# Mutating a minibinder against a CBS domain protein from Eubacteriales

The target is a putative signal transduction protein from Eubacteriales that contains a CBS domain. Its binding site combines a largely nonpolar patch formed by helices with a neighboring stretch of strands and loops that carries several charged side chains.

Target sequence: MKVKEIMTKNIAYLNPMSTVVEAAQLMQKHNVGAIPVCDQSGVIGLVTDRDIVVRNIAHGKSPNDTPVKDVMTSQVTTISPETDVDDATKIMSQNQVRRLPVVENNMLVGILSLGDMAADSRFDTEASKALAEISIPAKPEKMPKK

The starting minibinder has 79 residues: DDDFDDFIRVFIFLFRSFAKRLIKALNGDFDDDDDYYYYDDDAEYYAERLNLLKKAFEKYMRKRKEEEEERRRRKRRRQ

A model of the two together, with the target as the first chain:
């Protein structure tokens, strides 16, 4: 089973000069906590609601005057549409994330989430494995390796 | 004021989002996948973020009040 078969293809994204206000509006509209940031070279980052709290609001900066490039997470783990879903769940667990941007030729082509796997009954076991690894009490002993 | 409205809009969105997640975490609901990350203790994390948002709001309102008072002083001195 390939990521392209279950990924979300209708993707909201931002350019790096989009404002924090625009990011929050997209997050609210799509009920997501993260929006990919793309330019001509492809996916360059991901802005999260956590980023906005920590890097914008907490510093008293104006959301309307702050471009997302100044608050985004620039080290983003991505996967290919040809990636096996089993491998994608391992990557989610290893990186402690619930979503992975799907990239082909440096272009954003989709997003895979734990919700996409849970909605497909063939992957209930894979979603359960990813949730179990994310939630396992032994994670604190392995967290310092990151 | 457009800056104030934008700040308030973003603040309310963040506060409601993290408050919803805190309530779900306290109730043992684990299927909220709108967050990009996962945490060792979701309830503790979201409670800390809500407190950070509260402090940021108070700091913003204090700064805004100080800027309004400075503008009033400048107007009086133009006479």
């Amino acid at each position: 089973m390939k990521v392209k078969e279950i990924m979300t293809k209708n993707i909201a994204y931002l350019n790096p000069m989009s404002t924090v206000v625009e990011a929050a509006q997209l997050m609210q509209k799509h009920n997501v906590g993260a929006i990919p940031v793309c330019d001509q070279s492809g996916v360059i980052g991901l802005v999260t609601d956590r980023d906005i709290v920590v890097r914008n609001i907490a510093h008293g900066k104006s959301p309307n005057d702050t471009p997302v490039k100044d608050v985004m997470t620039s080290q983003v783990t991505t996967i290919s549409p040809e990636t096996d879903v089993d491998d994608a769940t391992k990557i989610m667990s290893q990186n402690q994330v619930r979503r992975l941007p799907v990239v082909e030729n440096n272009m954003l082509v989709g997003i895979l989430s734990l919700g996409d796997m849970a909605a497909d009954s063939r992957f209930d076991t894979e979603a359960s494995k990813a949730l179990a690894e994310i939630s396992i009490p032994a994670k604190p002993e392995k967290m310092p390796k990151k | 004021d457009d800056d104030f409205d934008d700040f308030i809009r973003v603040f309310i969105f963040l506060f409601r989002s993290f408050a919803k997640r805190l309530i779900k975490a306290l109730n043992g609901d684990f299927d909220d996948d709108d967050d990009y990350y996962y945490y060792d203790d979701d309830a503790e994390y979201y409670a800390e973020r809500l407190n950070l948002l509260k402090k940021a709001f108070e700091k913003y309102m204090r700064k805004r009040k100080e800027e309004e008072e400075e503008r009033r002083r400048r107007k009086r001195r133009r006479q």

The binder's first helix lays F7, V10, F13, L14 and F18 across a surface that includes target V21, A24, V53, I57 and P63. A loop rich in aspartate and tyrosine follows, making backbone hydrogen bonds with target G33, Q96 and R98. The second helix returns over target V53, V54, I57 and A58.

All structures here are computed, and every binding outcome is a prediction drawn from a modeled interface rather than a measurement. Each trial mutates the template, meaning the best binder so far.

## Trial 1: D32P and R78H

Predicted affinity following D32P and R78H turns out lower. Binder D32 only grazes target R98, whereas the proline rests against target A118. The binder shifts, and its loop loses hydrogen bonds to target G33 and R99. Position 78 has no lasting contact either way, so a loop constrained by proline is the likelier cause, although neither mutation is tested alone.

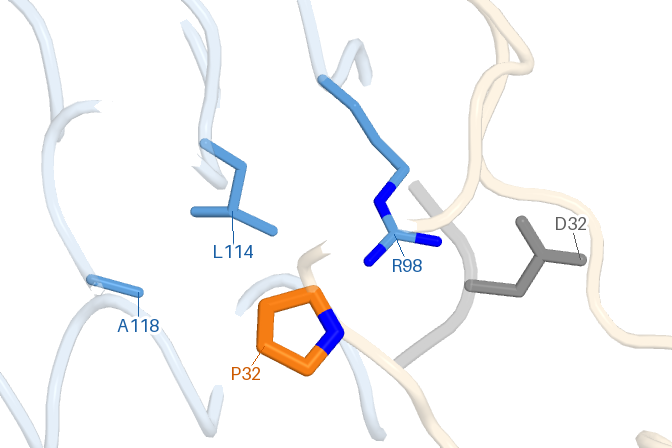
D32P with the old binder laid onto the new pose, showing the old side chain in gray, the new one in orange and target R98, L114 and A118 in blue. Only one of the repeated predictions is pictured each time, with dashes for its possible hydrogen bonds; a bond that most other predictions lack is treated as absent in the text.

## Trial 2: D33A

Benchmarked against the template, the D33A variant ranks far lower for predicted binding. Binder D33 has a backbone hydrogen bond with target R99, which gives way to contact between the alanine and target L114. In this arrangement of the loop, a small nonpolar contact seems a poor substitute for the polar link.

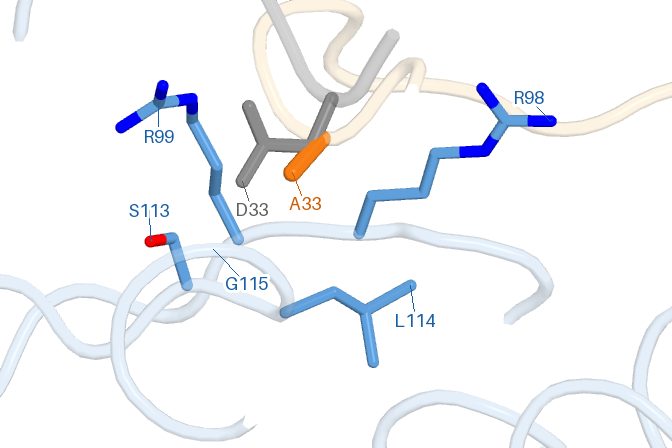
D33A beside target R98, R99, S113, L114 and G115.

## Trial 3: D6E

D6E is a predicted loss for binding. On the first helix, both aspartate and glutamate lie against target V21 and N64. The mutation keeps the charge and adds a methylene, and the unchanged contacts do not explain the drop.

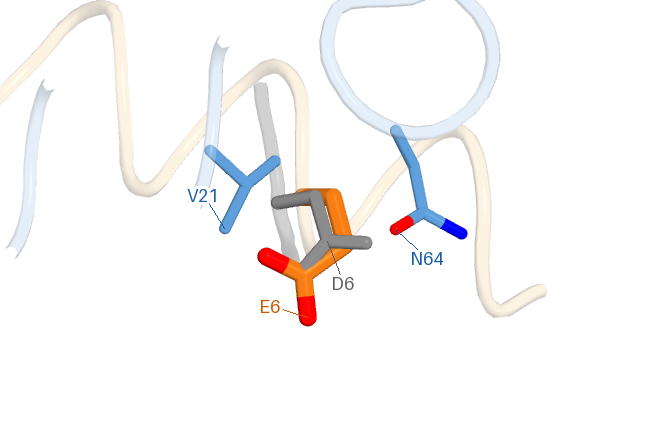
D6E beside target V21 and N64.

## Trial 4: R9K and Y39F

With R9K and Y39F, modeled affinity comes out lower. Binder R9 brushes target Q25, while the shorter lysine finds no regular partner. In the loop, position 39 loses its hydroxyl but stays in faint contact with target R50. Both sites are peripheral, and this trial cannot divide the cost between them.

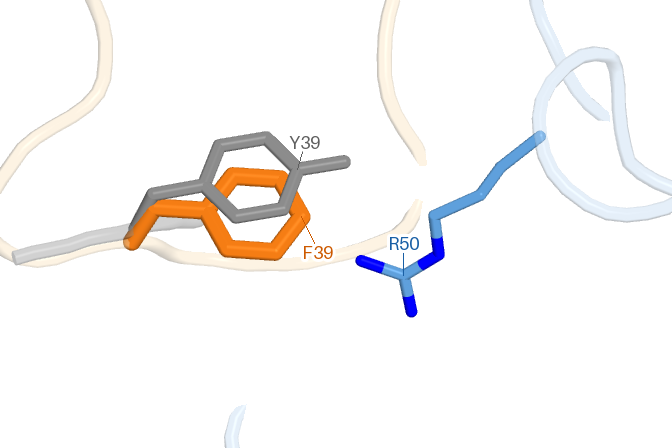
Y39F near target R50.

## Trial 5: Y39F

Y39F alone ranks below the template for predicted binding. Removing the hydroxyl is therefore enough to hurt, whatever R9K contributes. Either ring only skims target R50, so the contacts offer no clear reason.

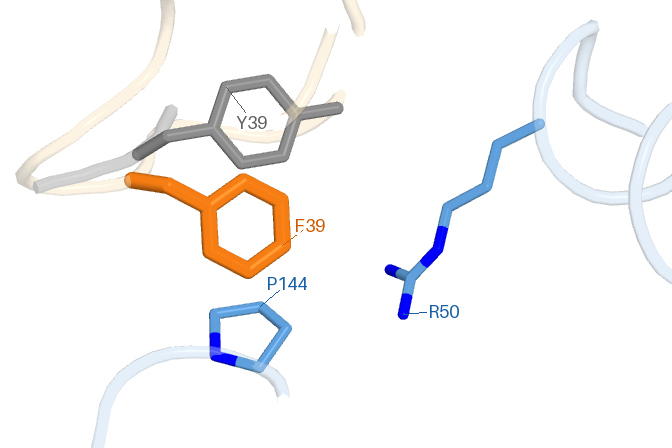
Y39F with target R50 and P144.

## Trial 6: D33A and Y36D

Together, D33A and Y36D are a predicted gain for binding, and the variant becomes the template. Binder Y36 gives up a niche among target A34, L46, T48, V97 and R99, and its replacement sits near the like charge of target D49. Binder position 33 loses its hydrogen bond to target R99.

These changes look costly, but the pose shifts and the loop appears to slide by one residue. Binder Y37 now meets target A34 and L46, and binder D35 takes over from D34 in pairing with the backbone of target G33. The new register may explain why D33A, so damaging alone, is accepted alongside Y36D.

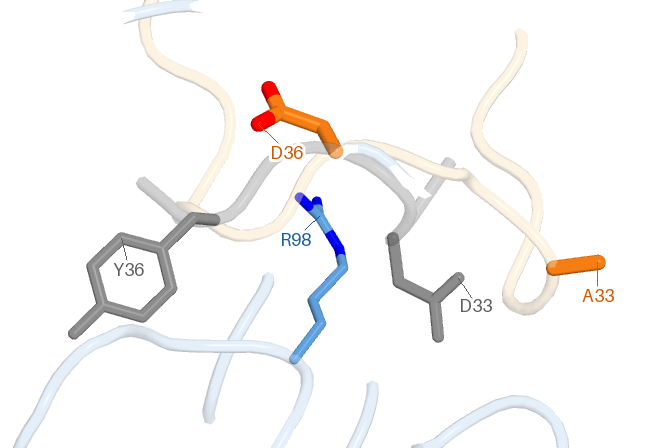
Y36D and D33A with target R98, the old binder laid onto the new pose.

## Trial 7: F13W, R21P and E44R

Expected affinity after F13W, R21P and E44R is far lower, and the variant cannot be placed reliably on the target. In the template, F13 sits against target A24, M27 and Q28, binder R21 forms a salt bridge with target D49, and binder E44 has no stable contact. Proline cannot keep that bridge and tends to break helices, while tryptophan may crowd its site. Either could be responsible.

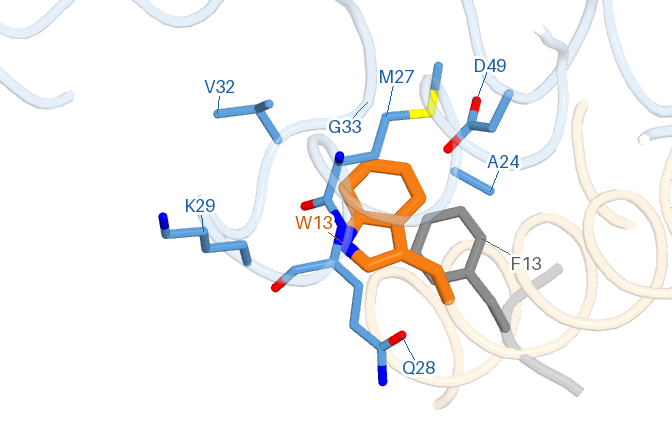
F13W laid onto the earlier design's pose, with target A24, M27, Q28, V32 and D49.

## Trial 8: A56G

Set against the template, A56G ranks higher for predicted binding and is carried forward. Binder A56, on the second helix, presses on target I57, whereas glycine only lightly meets target I57, A58 and G60. The binder resettles, gaining a hydrogen bond from D3 to target S62, a backbone hydrogen bond between D36 and target R98, and contact between L52 and target A58. Binder Y45 leaves target R50. Removing the methyl group plausibly allows a better overall fit.

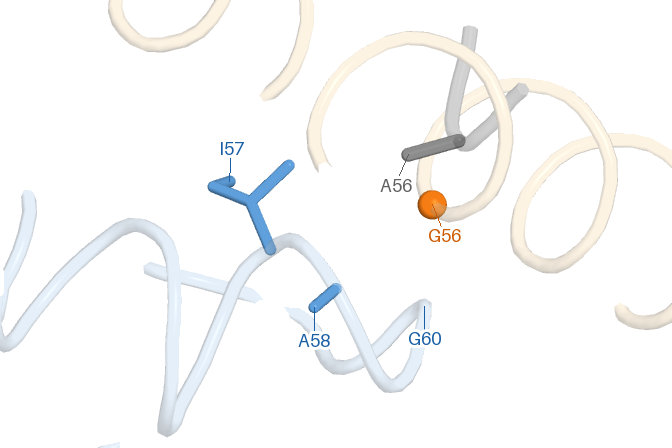
A56G beside target I57, A58 and G60.

## Trial 9: A19K and Y39N

The combination of A19K and Y39N is roughly binding-neutral in the prediction, so the template stays. Binder position 19 remains out of steady contact. In the shifted loop, Y39 pairs with the backbone of target Q96 and lies against target Q96, R98 and I134. Asparagine preserves all of this, suggesting that the ring is dispensable here, although nearby loop contacts with target V97 and R98 lapse.

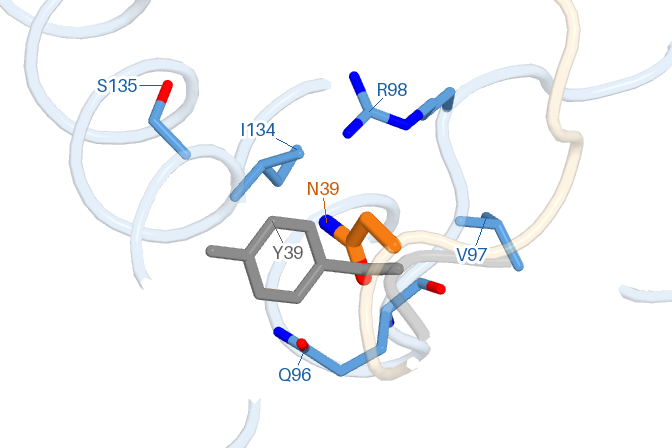
Y39N among target Q96, V97, R98, I134 and S135.

## Trial 10: F7A, D32S and L52W

Computed affinity following F7A, D32S and L52W is about unchanged, and none is kept. Alanine at binder position 7 retains target P63 but loses target I57. The serine replaces a faint touch on target L131 with contact at target L114 and a backbone hydrogen bond to target G115. The tryptophan trades target V53 and A58 for V54. Gains and losses may cancel, so no single mutation is shown to be harmless.

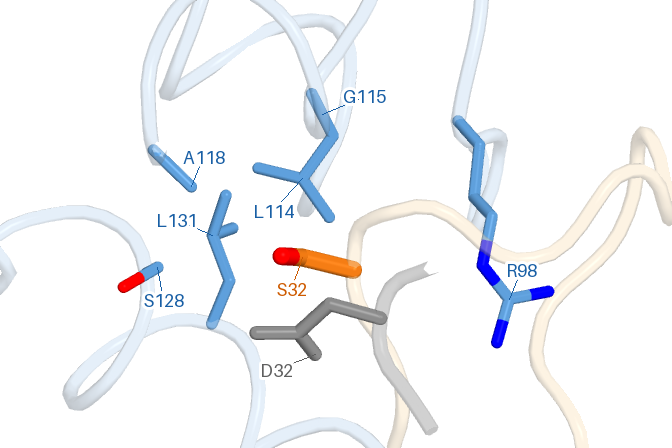
D32S with target R98, L114, G115, A118, S128 and L131.

## Trial 11: D34Y

The D34Y variant ranks about level with the template for predicted binding and is set aside. Binder D34 hardly reaches target R98. Tyrosine lies along target N31, V32, G33 and D49, hydrogen bonding to D49 and the V32 backbone. Meanwhile, binder D36 loses its backbone hydrogen bond with target R98, which may offset the added contacts.

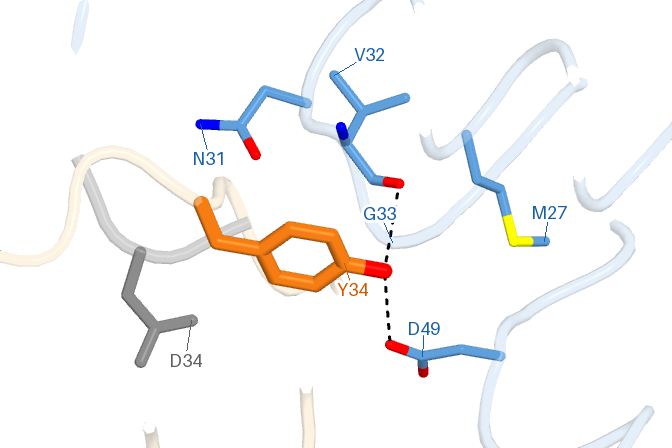
D34Y beside target M27, N31, V32, G33 and D49.

## Trial 12: L14K

L14K is a large predicted loss for binding, leaving no trustworthy bound arrangement. Binder L14 sits in the middle of the first helix's contact face, against target D49, I52 and V53. Lysine could in principle pair with the aspartate, but burying its charge beside the nonpolar residues probably costs more than that would return.

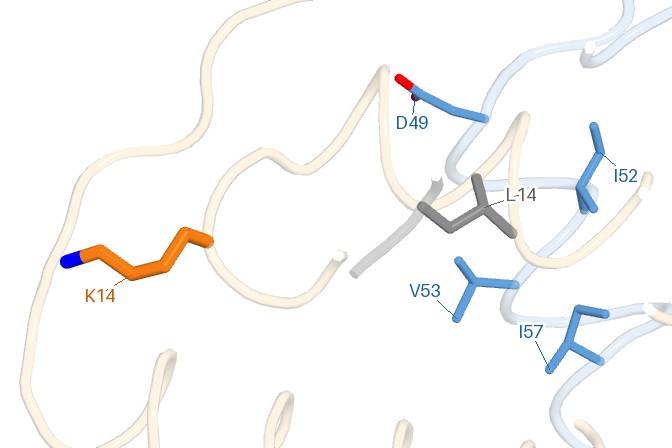
L14K laid onto the earlier design's pose, with target D49, I52, V53 and I57.

## Trial 13: V10W

Predicted affinity following V10W turns out far lower, and the binder's placement becomes uncertain. Binder V10 fits among target V21, A24 and P63. Tryptophan is also hydrophobic but much larger, so the likely problem is a lack of room beneath the helix.

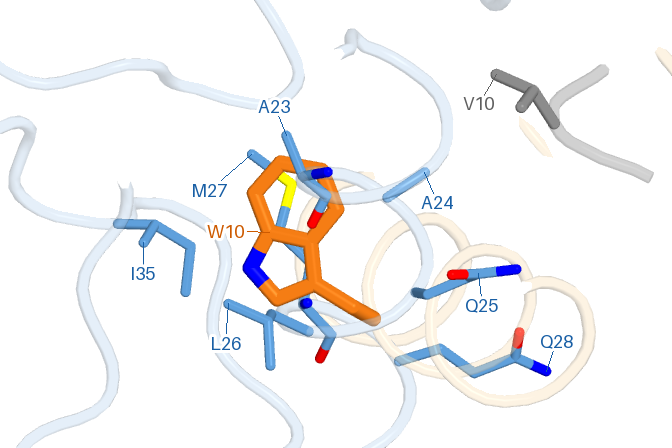
V10W laid onto the earlier design's pose, with target A23 through Q28 and I35.

## Trial 14: Y45H

Compared with the template, Y45H ranks about equally for modeled binding and is not retained. Binder Y45, on the second helix, only grazes target K139, and histidine holds no steady contact. Small adjustments occur elsewhere, but the tyrosine apparently has little to lose.

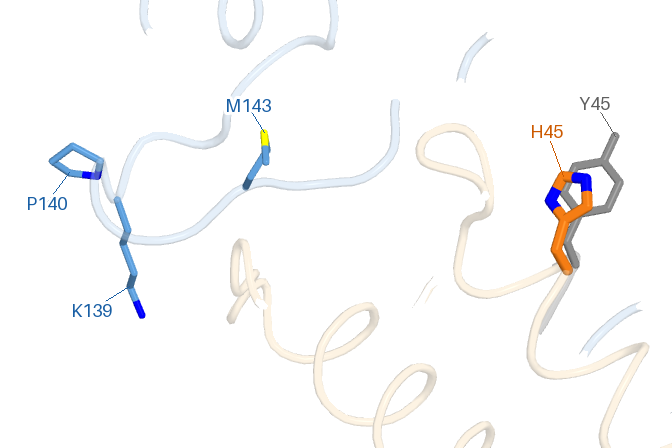
Y45H with target K139, P140 and M143.

## Trial 15: F18H and Y39N

F18H with Y39N is a large loss for predicted binding, and no dependable pose emerges. In the template, F18 covers target D49 and V53, while binder Y39 meets target Q96, R98 and I134. Because Y39N is tolerated in trial 9, suspicion falls on F18H, whose smaller, more polar ring probably covers the valine poorly.

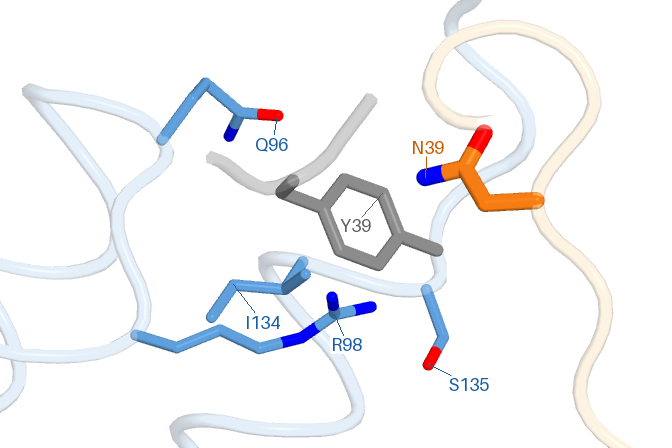
Y39N laid onto the earlier design's pose, with target Q96, R98, I134 and S135.

## Trial 16: D32E

Modeled affinity after D32E is essentially unchanged, and the template stands. The longer glutamate turns a glancing contact with target L131 into a fuller one, and binder Y45 gains a hydrogen bond to target R50. These additions seem to count for little.

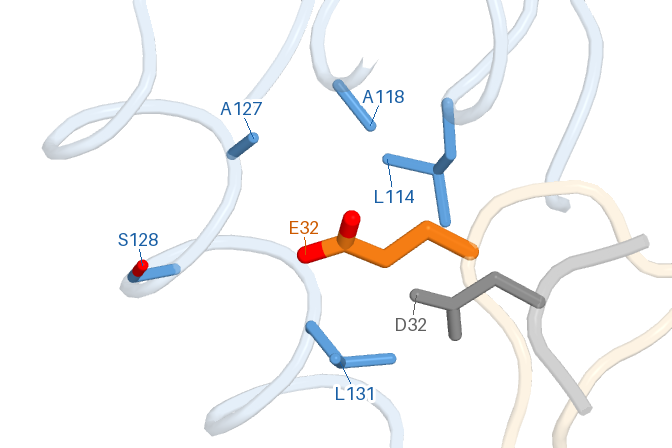
D32E with target L114, A118, A127, S128 and L131.

## Trial 17: Y38V and Y39D

The variant carrying Y38V and Y39D ranks lower than the template for predicted binding. Binder Y38 rests on target R50 and V97, whereas valine makes only faint contacts. Binder D39 keeps the backbone pairing with target Q96 and adds a salt bridge to target R98 and hydrogen bonds to target S135. Lost aromatic packing may outweigh these polar gains, though the mutations are not separated.

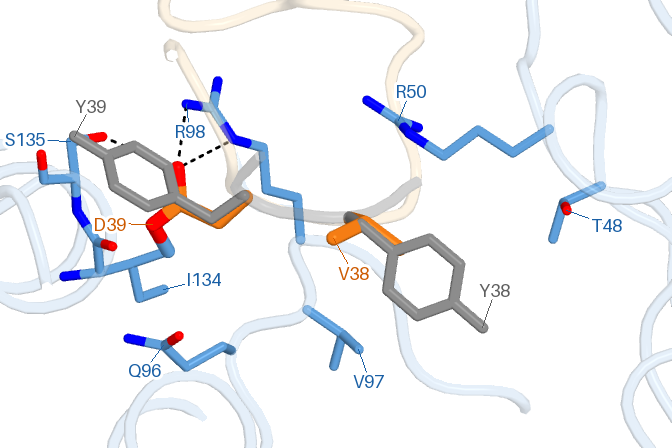
Y39D and Y38V among target T48, R50, Q96, V97, R98, I134 and S135.

## Trial 18: F13Y, Y45E and R49M

F13Y, Y45E and R49M together are a predicted gain for binding, and all enter the template. Binder R49 holds a positive charge close to target R50. Methionine removes that repulsion and lies against target R50, V53 and V54. Binder E45 forms a salt bridge with the same arginine, replacing the tyrosine's marginal contact with target K139. Binder Y13 keeps target M27 and Q28 but loses A24. Better charge matching around target R50 is a reasonable explanation, although no mutation can be credited individually.

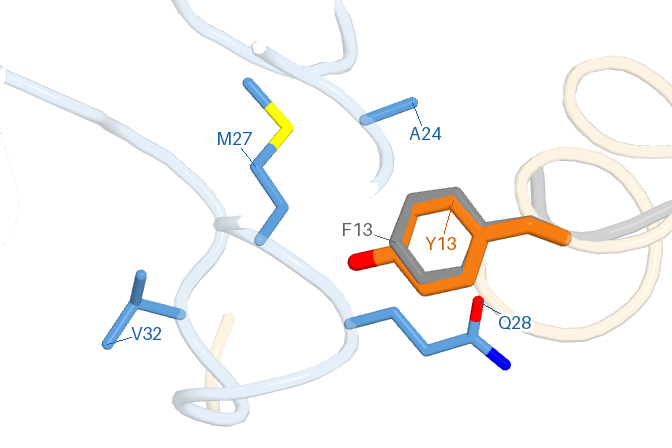
F13Y beside target A24, M27, Q28 and V32.

## Trial 19: V10Q and D40L

Computed affinity following V10Q and D40L is far lower, with no convincing placement on the target. Glutamine brings a longer, polar side chain to the valine's seat among target V21, A24 and P63. Leucine replaces a loop aspartate that touches target Q96. Given the V10W result, position 10 is the likelier cause, but D40L may contribute.

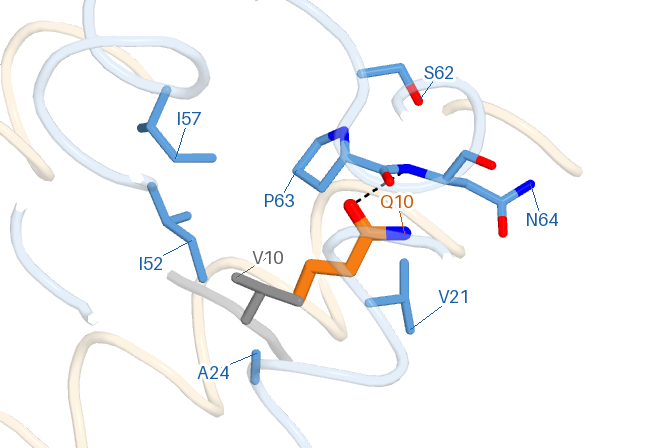
V10Q laid onto the earlier design's pose, with target V21, A24, I52, I57 and P63.

## The final design and what the target wants

The best design comes from trial 18 and is predicted to bind far better than the start. It carries F13Y, D33A, Y36D, Y45E, R49M and A56G.

Final sequence: DDDFDDFIRVFIYLFRSFAKRLIKALNGDFDDADDDYYYDDDAEEYAEMLNLLKKGFEKYMRKRKEEEEERRRRKRRRQ

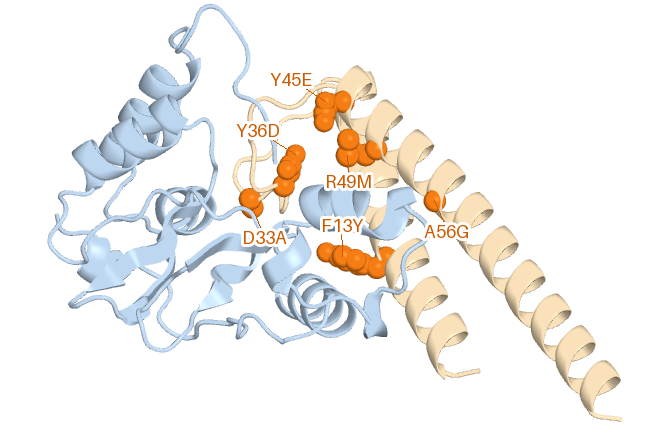
The whole final complex, with the target in pale blue, the binder in pale orange and side chains that differ from the start as orange spheres.

The predictions favor a nonpolar face on the binder's first helix: compact V10 against target V21, A24 and P63, and binder L14 and F18 over target V53. Binder R21 keeps a salt bridge to target D49 alongside them.

In the loop, they favor backbone pairing with target G33, Q96 and R98, supported by aromatic side chains. Binder Y37 occupies the niche around target A34 and L46, and binder Y38 covers target V97. Position 39 appears to accept asparagine in this register. On the second helix, the favored combination is an acid at 45 facing target R50, an uncharged hydrophobic residue at 49 and glycine at 56.

The predictions argue against bulk at binder position 10 and a positive charge at 14. With less certainty, because those mutations come in groups, they also disfavor polar residues at 10 and 18, proline at 21, a small side chain at 38 and a positive charge facing target R50. Loop mutations are best judged in context, since the register can move and extra contacts do not always improve predicted binding.